Client: The target is an NAD-dependent epimerase/dehydratase domain-containing protein from a Euryarchaeota archaeon, possibly just one domain of it. Where does the binder sit?

Consultant: On a mostly helical surface that includes the loop at the chain's C-terminal end.

Client: The target sequence is: MPRIIHIDGVVDEFRIALVDRLQRAGADLARDIAEADVTVGLGEGASGDIVVVPSDSPHGAAKLIVRVHDLIVPSGGGEWGTGILSGWVEGVKRGDIEDRPNNAKARHWVHVRDVVDALAILTMAEGDQIAKGTIDVCGRRAWAEQDVIEEIGLLWQRYLNAIHHSHTPESLSDVPSPVRASDVTHSNRPDLGPLHNALINASGEGWHPLVPMRTALMELIALSGG

The starting binder, a nanobody, is: EVQLVESGGGLVQAGGSLRLFCAASGFTVSDYWMAWLRQAPGKRREWVALILDAGYIKYADSVKDRFTISRDNAKNTVSLQMNSLKPEDTAIYFCARIDDNFALLWGQGTQVTVSS

The predicted pose of the binder on its target:
């Protein structure tokens, strides 16, 4: 019997990605909440068996609360926190980005595909594998703001060179990317232990996000603006 | 051996249609970003249409609503349906594969000529 899921929340790119991932996992979507095996509420103030909210946003009643930090959505939509990256991409494209990043400030960017993979595992879990309580979700690595802005700049130049055959001295198609994960270990990352343990219990594998930051930034560059 | 071969170009009257095809060998088109670009004589090459491995599609403003990129995973091809063609669309059209560092692999190109 397919697991029947009811999802409530604004229809945005995050919800669309989650629905697609759940259907690929064999779930059916309920038209009527009364028919659902599991209810999922998305966004601020949501209620359900599972509630997914951005960062520390308020939520309603839930058995499992999932707090998603530093989410990257490929089209750059803003409700889940991608807005700062989208702003940096647009600034770099216009050539008006001012260098104001704080290198001591870091985020733990995570791609929506990795988040919906985890959510599908948690939502499809049954019996003793069902997670309860509060789980934080973010990327494992710290990304300093300056390093991310520099990588956007280099990828944008590679994009322009690849598309337009630019003659400028700043054409950097052969230059190694300067974005390496720094050894910054003093970031204020949420505890990922509960997420890791819940995923082990539900599927046998823990939290291992797979989408590289470079891929996420390339998607933002290609899909945002013009 | 990795190759891209474009076909379907030709001479067409303004307002007409053409369909371009890009046959890929040596890799799976759905694993990569695929694009159509074009270059008119004496002009810089410009982006026309992009399809990401995840299926997102983006068009240049100049061709939006007239051109449609699509992918046939069973035939390992990418195509570009071009409707309402204008003389300004005259160019060599290239199919390209884009990897995870914005490096492009090109085909030889196919000429599209739109007469007024």
């Amino acid at each position: 019997m397919p697991r029947i899921i009811h999802i409530d929340g604004v229809v945005d790119e995050f919800r669309i990605a989650l629905v697609d991932r759940l259907q690929r996992a064999g779930a059916d979507l309920a038209r009527d909440i009364a028919e659902a095996d599991v209810t999922v509420g998305l966004g601020e103030g949501a209620s359900g068996d599972i509630v997914v909210v951005p960062s520390d946003s308020p939520h309603g009643a839930a058995k499992l609360i999932v707090r998603v930090h530093d989410l990257i959505v490929p089209s750059g939509g803003g409700e889940w926190g991608t807005g700062i990256l989208s702003g940096w991409v647009e600034g770099v494209k216009r050539g008006d980005i001012e260098d104001r990043p704080n290198n001591a400030k870091a985020r733990h960017w995570v791609h929506v595909r990795d988040v919906v993979d985890a959510l599908a595992i948690l939502t499809m879990a049954e019996g003793d594998q069902i997670a309860k309580g509060t789980i934080d979700v973010c990327g494992r690595r710290a990304w300093a703001e300056q390093d991310v802005i520099e990588e956007i700049g280099l990828l944008w130049q590679r994009y322009l060179n690849a598309i337009h055959h630019s003659h400028t001295p700043e054409s950097l198609s052969d230059v190694p990317s300067p974005v390496r994960a720094s050894d910054v270990t003093h970031s204020n990352r949420p505890d990922l232990g509960p997420l890791h343990n819940a995923l082990i219990n539900a599927s046998g594998e823990g939290w291992h996000p797979l989408v590289p930051m470079r891929t996420a930034l390339m998607e933002l560059i290609a899909l945002s603006g013009g | 051996e990795v190759q891209l071969v474009e076909s379907g170009g030709g001479l067409v009257q303004a307002g007409g249609s053409l369909r371009l095809f890009c046959a890929a060998s040596g890799f799976t088109v759905s694993d990569y970003w695929m694009a159509w670009l074009r270059q008119a004589p004496g002009k810089r090459r410009e982006w026309v249409a992009l399809i990401l491995d995840a299926g997102y599609i983006k068009y240049a403003d100049s061709v939006k609503d007239r051109f449609t990129i699509s992918r046939d995973n069973a035939k390992n091809t990418v195509s570009l349906q071009m409707n309402s063609l204008k003389p300004e669309d005259t160019a060599i059209y290239f199919c390209a594969r884009i990897d995870d560092n914005f490096a492009l692999l090109w085909g030889q190109g196919t000429q599209v000529t739109v007469s007024s």

Consultant: Numbering runs sequentially along each chain, without an antibody scheme. Nothing here has been made or measured, so all structures and binding effects are predictions. Each step mutates the binder and is compared with the incumbent, the best design so far.

Client: Assess whether W33→F, in CDR1, damages binding to the target.

Consultant: It does; predicted binding suffers. Tryptophan lies against the target's M218, E219 and A222, while the smaller phenylalanine ring misses A222. The binder's K58 also trades its hydrogen bond to the backbone of target G225 for packing on L223. This patch seems to need the broader ring, and the starting design stays.

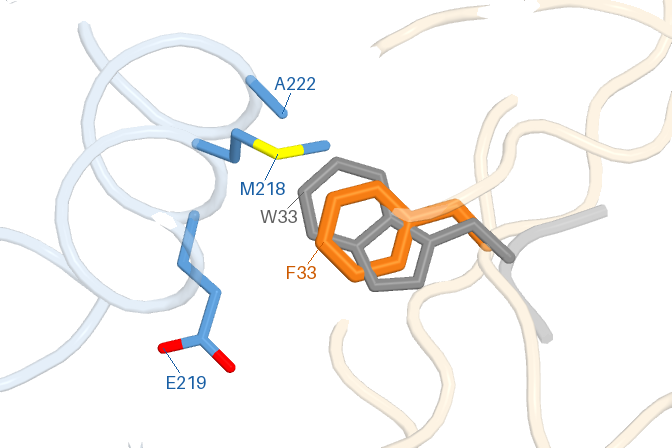
W33→F beside target M218, E219 and A222, with the old side chain gray, the new one orange and target residues blue. The close-ups each come from a single predicted structure, whose polar contacts are dashed; some don't hold up in repeat predictions, and the text doesn't count them.

Client: Rate N101→M, in CDR3, as a modification to binding.

Consultant: Beneficial, most likely, according to the prediction. Asparagine hydrogen-bonds to the target's R158 and R214. Methionine packs against both, reaches target L155, and hydrogen-bonds to R158 through its backbone. Arginine has a long hydrocarbon stem, which may explain why a flexible nonpolar neighbor suits it. The binder also gains a salt bridge from D100 to target R214 and packing of K58 on L223. This variant becomes the incumbent.

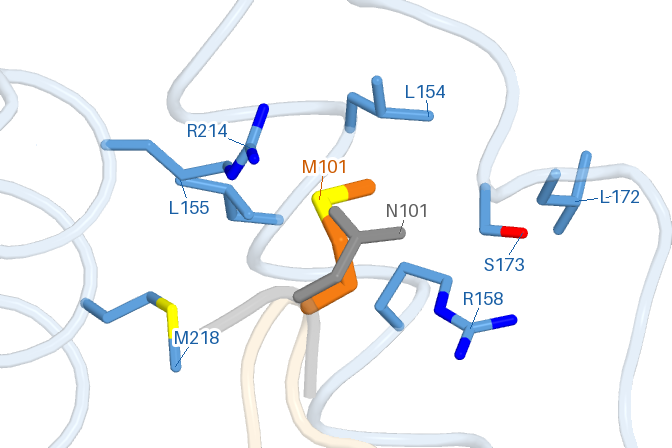
N101→M among target residues including L155, R158 and R214.

Client: True or false: with M101 in place, W33→F changes binding very little.

Consultant: False; predicted binding deteriorates sharply. Phenylalanine again keeps the target's M218 and E219 but loses A222. The binder's Y56 also loses its hydrogen bond to target E13, and a new contact between binder W47 and target G226 apparently cannot compensate. W33 stays.

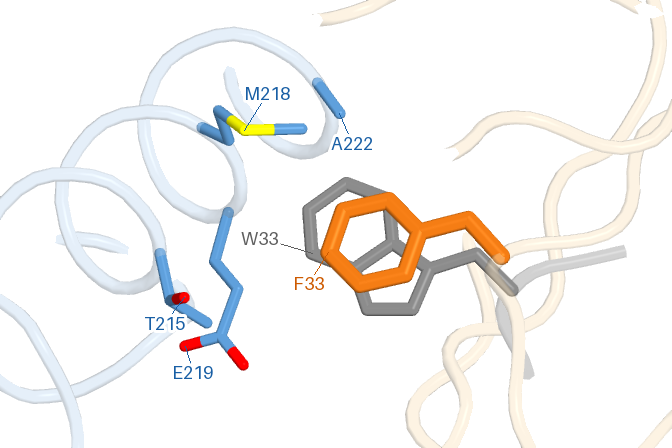
W33→F with target T215, M218, E219 and A222.

Client: Is binding diminished in the A54→Q variant, in CDR2?

Consultant: No; it is predicted to be enhanced. Alanine only grazes the target's R113, whereas glutamine is long enough to rest against it. A polar, uncharged side chain is plausibly a comfortable neighbor for arginine. The gain comes even though the binder's F102 loses contact with target R158. The incumbent now carries Q54 and M101.

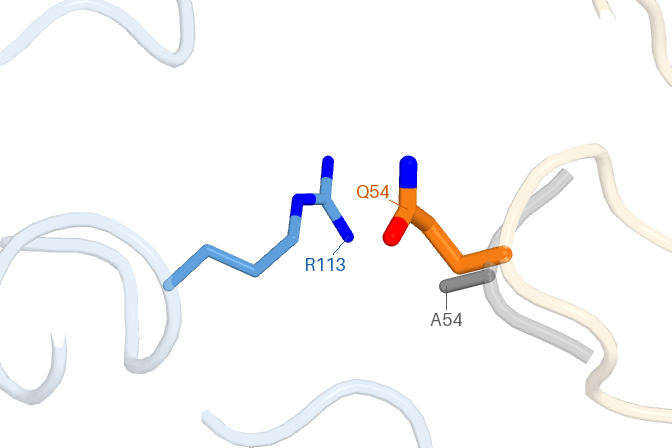
A54→Q next to target R113.

Client: Pick the right word for binding after the reversal M101→N: stronger or weaker?

Consultant: Weaker, as modelled. Asparagine keeps the backbone hydrogen bond to target R158 and restores polar bonds to R158 and R214, while the binder's F102 regains R158. But the packing on L155 and R214 goes. So do binder W47's hydrogen bond to target Y159 and binder L50's contact with target A222. Nonpolar coverage appears to be worth more here than extra hydrogen bonds, so M101 remains.

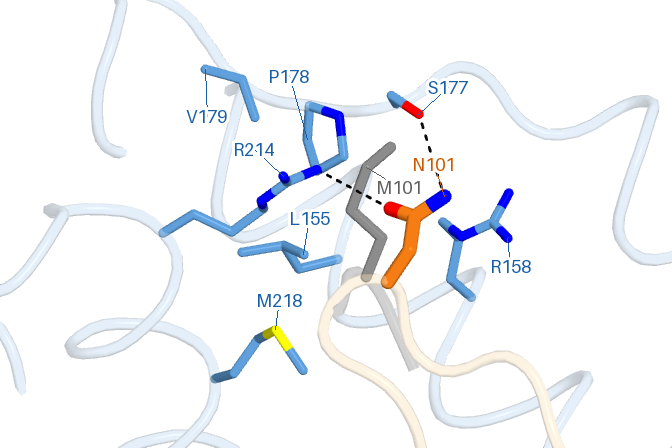
M101→N with target L155, R158, R214 and nearby residues.

Client: Assess whether M101→D damages binding.

Consultant: It does; computed binding suffers. Aspartate forms a salt bridge with the target's R214, packs on both arginines and keeps the backbone bond to R158. The binder's F102 regains R158 too. Like asparagine, though, aspartate fails to reach target L155. That shared loss suggests methionine's nonpolar reach matters more than matching the charge. The incumbent holds.

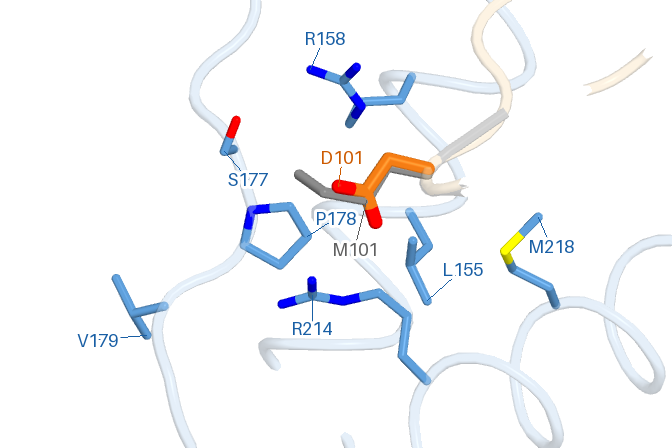
M101→D amid target residues including L155, R158 and R214.

Client: Rate K58→D, in CDR2, as a modification.

Consultant: Very harmful, most likely, in the prediction. Lysine packs on the target's L223 and hydrogen-bonds to the backbone of L223 and G225, near the chain's end. With aspartate, no reliable binding arrangement emerges, so there are no new contacts to describe. A short, negative side chain presumably cannot replace a long one that donates hydrogen bonds to backbone oxygens. K58 is kept.

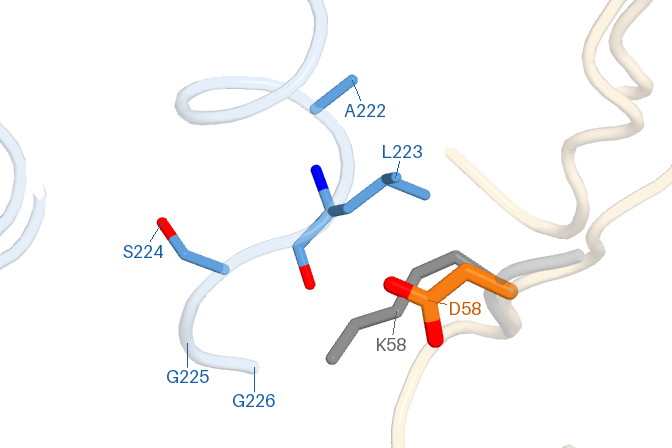
K58→D, with the variant laid onto the earlier design's pose, beside target A222 through G226.

Client: True or false: compared with the incumbent, Q54→F changes binding very little.

Consultant: False; modelled binding deteriorates. Phenylalanine keeps the contact with the target's R113 and adds P74 and E219, while the binder's L52 loses E219. The contacts alone don't explain the decline, though a bulky, nonpolar ring may sit poorly between charged residues. Glutamine stays, having outperformed both a smaller and a larger side chain.

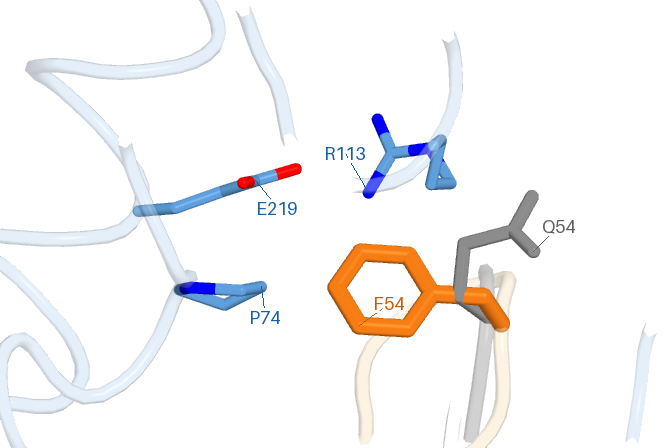
Q54→F with target P74, R113 and E219.

Client: Is binding diminished in the L52→G variant, also in CDR2?

Consultant: Yes, it is predicted to be greatly diminished. Leucine lies against the target's E219 and L223, and the glycine variant cannot be placed on the target with confidence. Removing the side chain probably leaves a gap against that helix, and glycine may also loosen the binder's loop. L52 is retained.

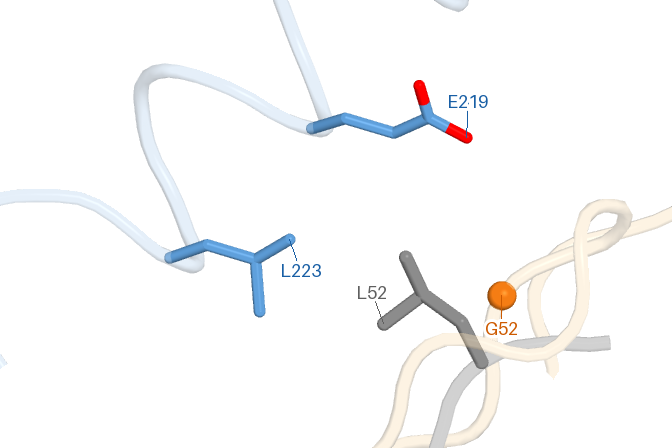
L52→G facing target E219 and L223.

Client: Pick the right word for the binding of the CDR2 variant Y56→L: stronger or weaker?

Consultant: Weaker, by the prediction. Tyrosine hydrogen-bonds to the target's E13 and packs against E13, P74 and L223. Leucine holds on to P74 alone. It lacks both the ring and the hydroxyl, so this step cannot say which matters more. The incumbent keeps Y56.

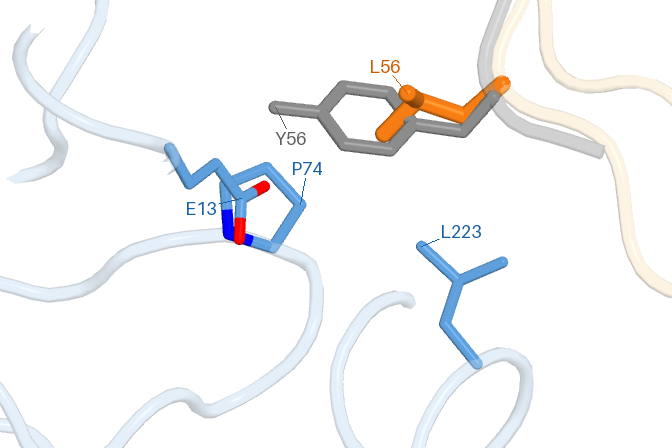
Y56→L near target E13, P74 and L223.

Client: Assess whether A103→V, in CDR3, damages binding.

Consultant: It does; predicted binding suffers badly. Alanine has no consistent contact with the target, while valine touches target H167 and L172. Those added contacts don't account for the drop. One possibility is that valine's branching near the backbone strains the loop between binder F102 and L104, which both rest on the target. Alanine stays.

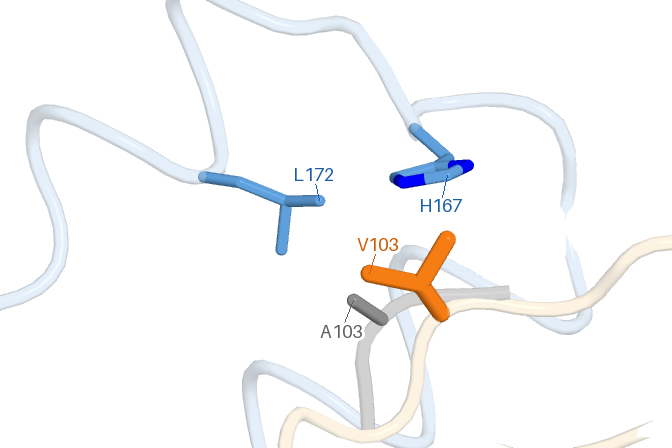
A103→V beside target H167 and L172.

Client: Rate Y56→F as a modification.

Consultant: Very harmful, most likely, as computed. Only the hydroxyl is removed, yet the hydrogen bond to target E13 goes, along with the packing on E13 and L223, leaving P74. The binder's W33 loses target A222, although its framework residue R45 gains a hydrogen bond to the backbone of target H165. Since leucine shows the same losses at position 56, the hydroxyl probably anchors tyrosine in place. Why phenylalanine fares so poorly despite keeping the ring is less clear. Y56 remains.

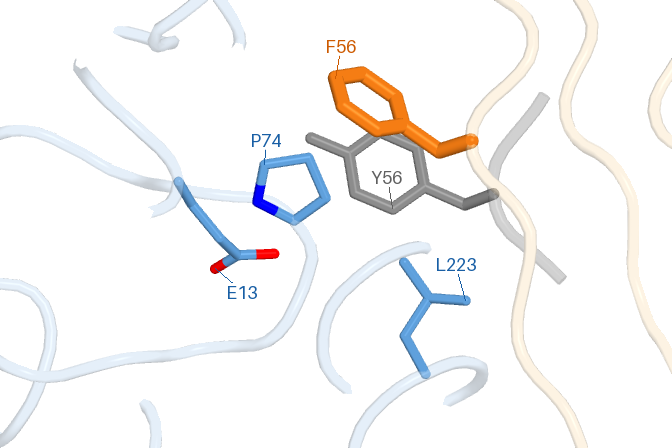
Y56→F with target E13, P74 and L223.

Client: True or false: D100→E, in CDR3, changes binding very little.

Consultant: False; binding is expected to deteriorate. Aspartate packs against the target's R214 and forms a salt bridge with it. Glutamate has the same charge but merely brushes R214 and M218, and the binder's W33 loses target A222. The extra carbon seems to carry the acid group out of position. D100 is kept.

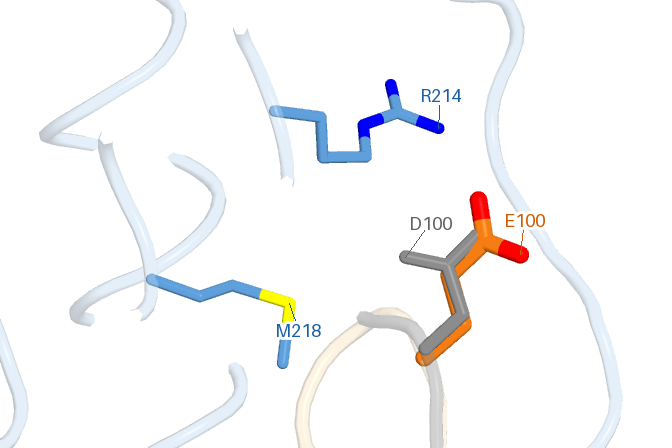
D100→E near target R214 and M218.

Client: Is binding diminished by W33→F now that both Q54 and M101 are present?

Consultant: Yes, severely so in the prediction. Tryptophan covers the target's M218, E219 and A222, and this time the phenylalanine variant yields no trustworthy complex. The mutation loses in every background tried, which suggests that the gains elsewhere cannot stand in for the larger ring. The incumbent is unchanged.

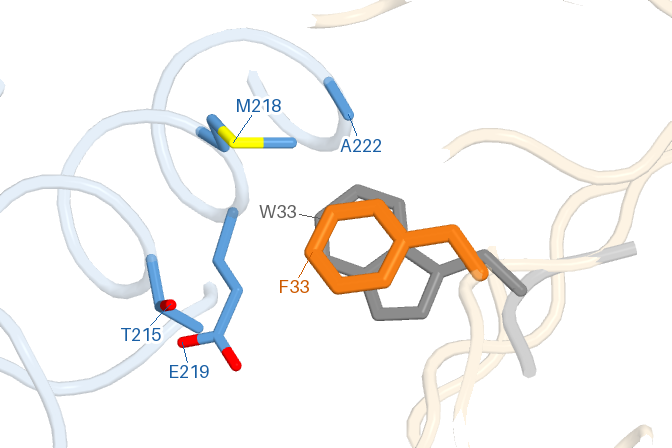
W33→F alongside target T215, M218, E219 and A222.

Client: Which design comes out best overall?

Consultant: The one carrying N101→M and A54→Q. It is predicted to bind better than the starting design, and its interface is modelled with confidence.

Its sequence is: EVQLVESGGGLVQAGGSLRLFCAASGFTVSDYWMAWLRQAPGKRREWVALILDQGYIKYADSVKDRFTISRDNAKNTVSLQMNSLKPEDTAIYFCARIDDMFALLWGQGTQVTVSS

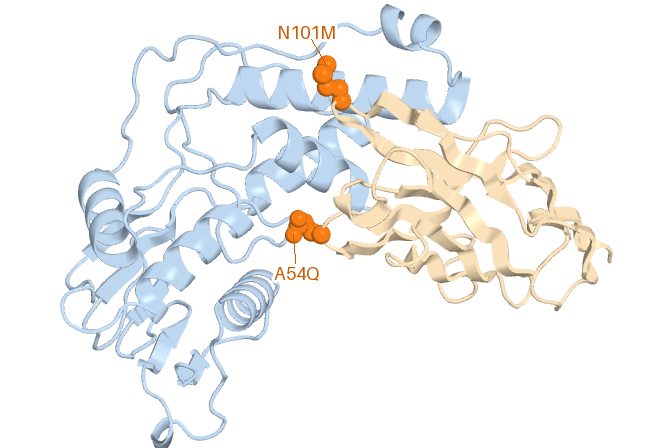
The whole final complex, with the target pale blue, the binder pale orange and the side chains that differ from the start as orange spheres.

Client: So what does this target want from a binder?

Consultant: The predictions favor close coverage of the target's helix from R214 to L223. On the binder, that means a broad tryptophan at 33, a leucine at 52, and a short acid at 100 to pair with R214. They also favor a flexible, nonpolar methionine at 101, reaching target L155 past the arginine stems.

Around that core, they favor polar groups with the right reach: binder Y56 for target E13, K58 for the backbone of L223 and G225, and Q54 against R113. The binder's F102 rests on target L155, Y159, M218 and I221, and its framework meets Y159 and A162 through S166, but no step mutates those binder positions.

The predictions argue against shrinking binder residues 33 or 52, dropping the hydroxyl at 56, making 58 acidic, lengthening the acid at 100, or putting a short polar residue at 101. They also disfavor phenylalanine at 54 and valine at 103, where touching more of the target still gives weaker predicted binding.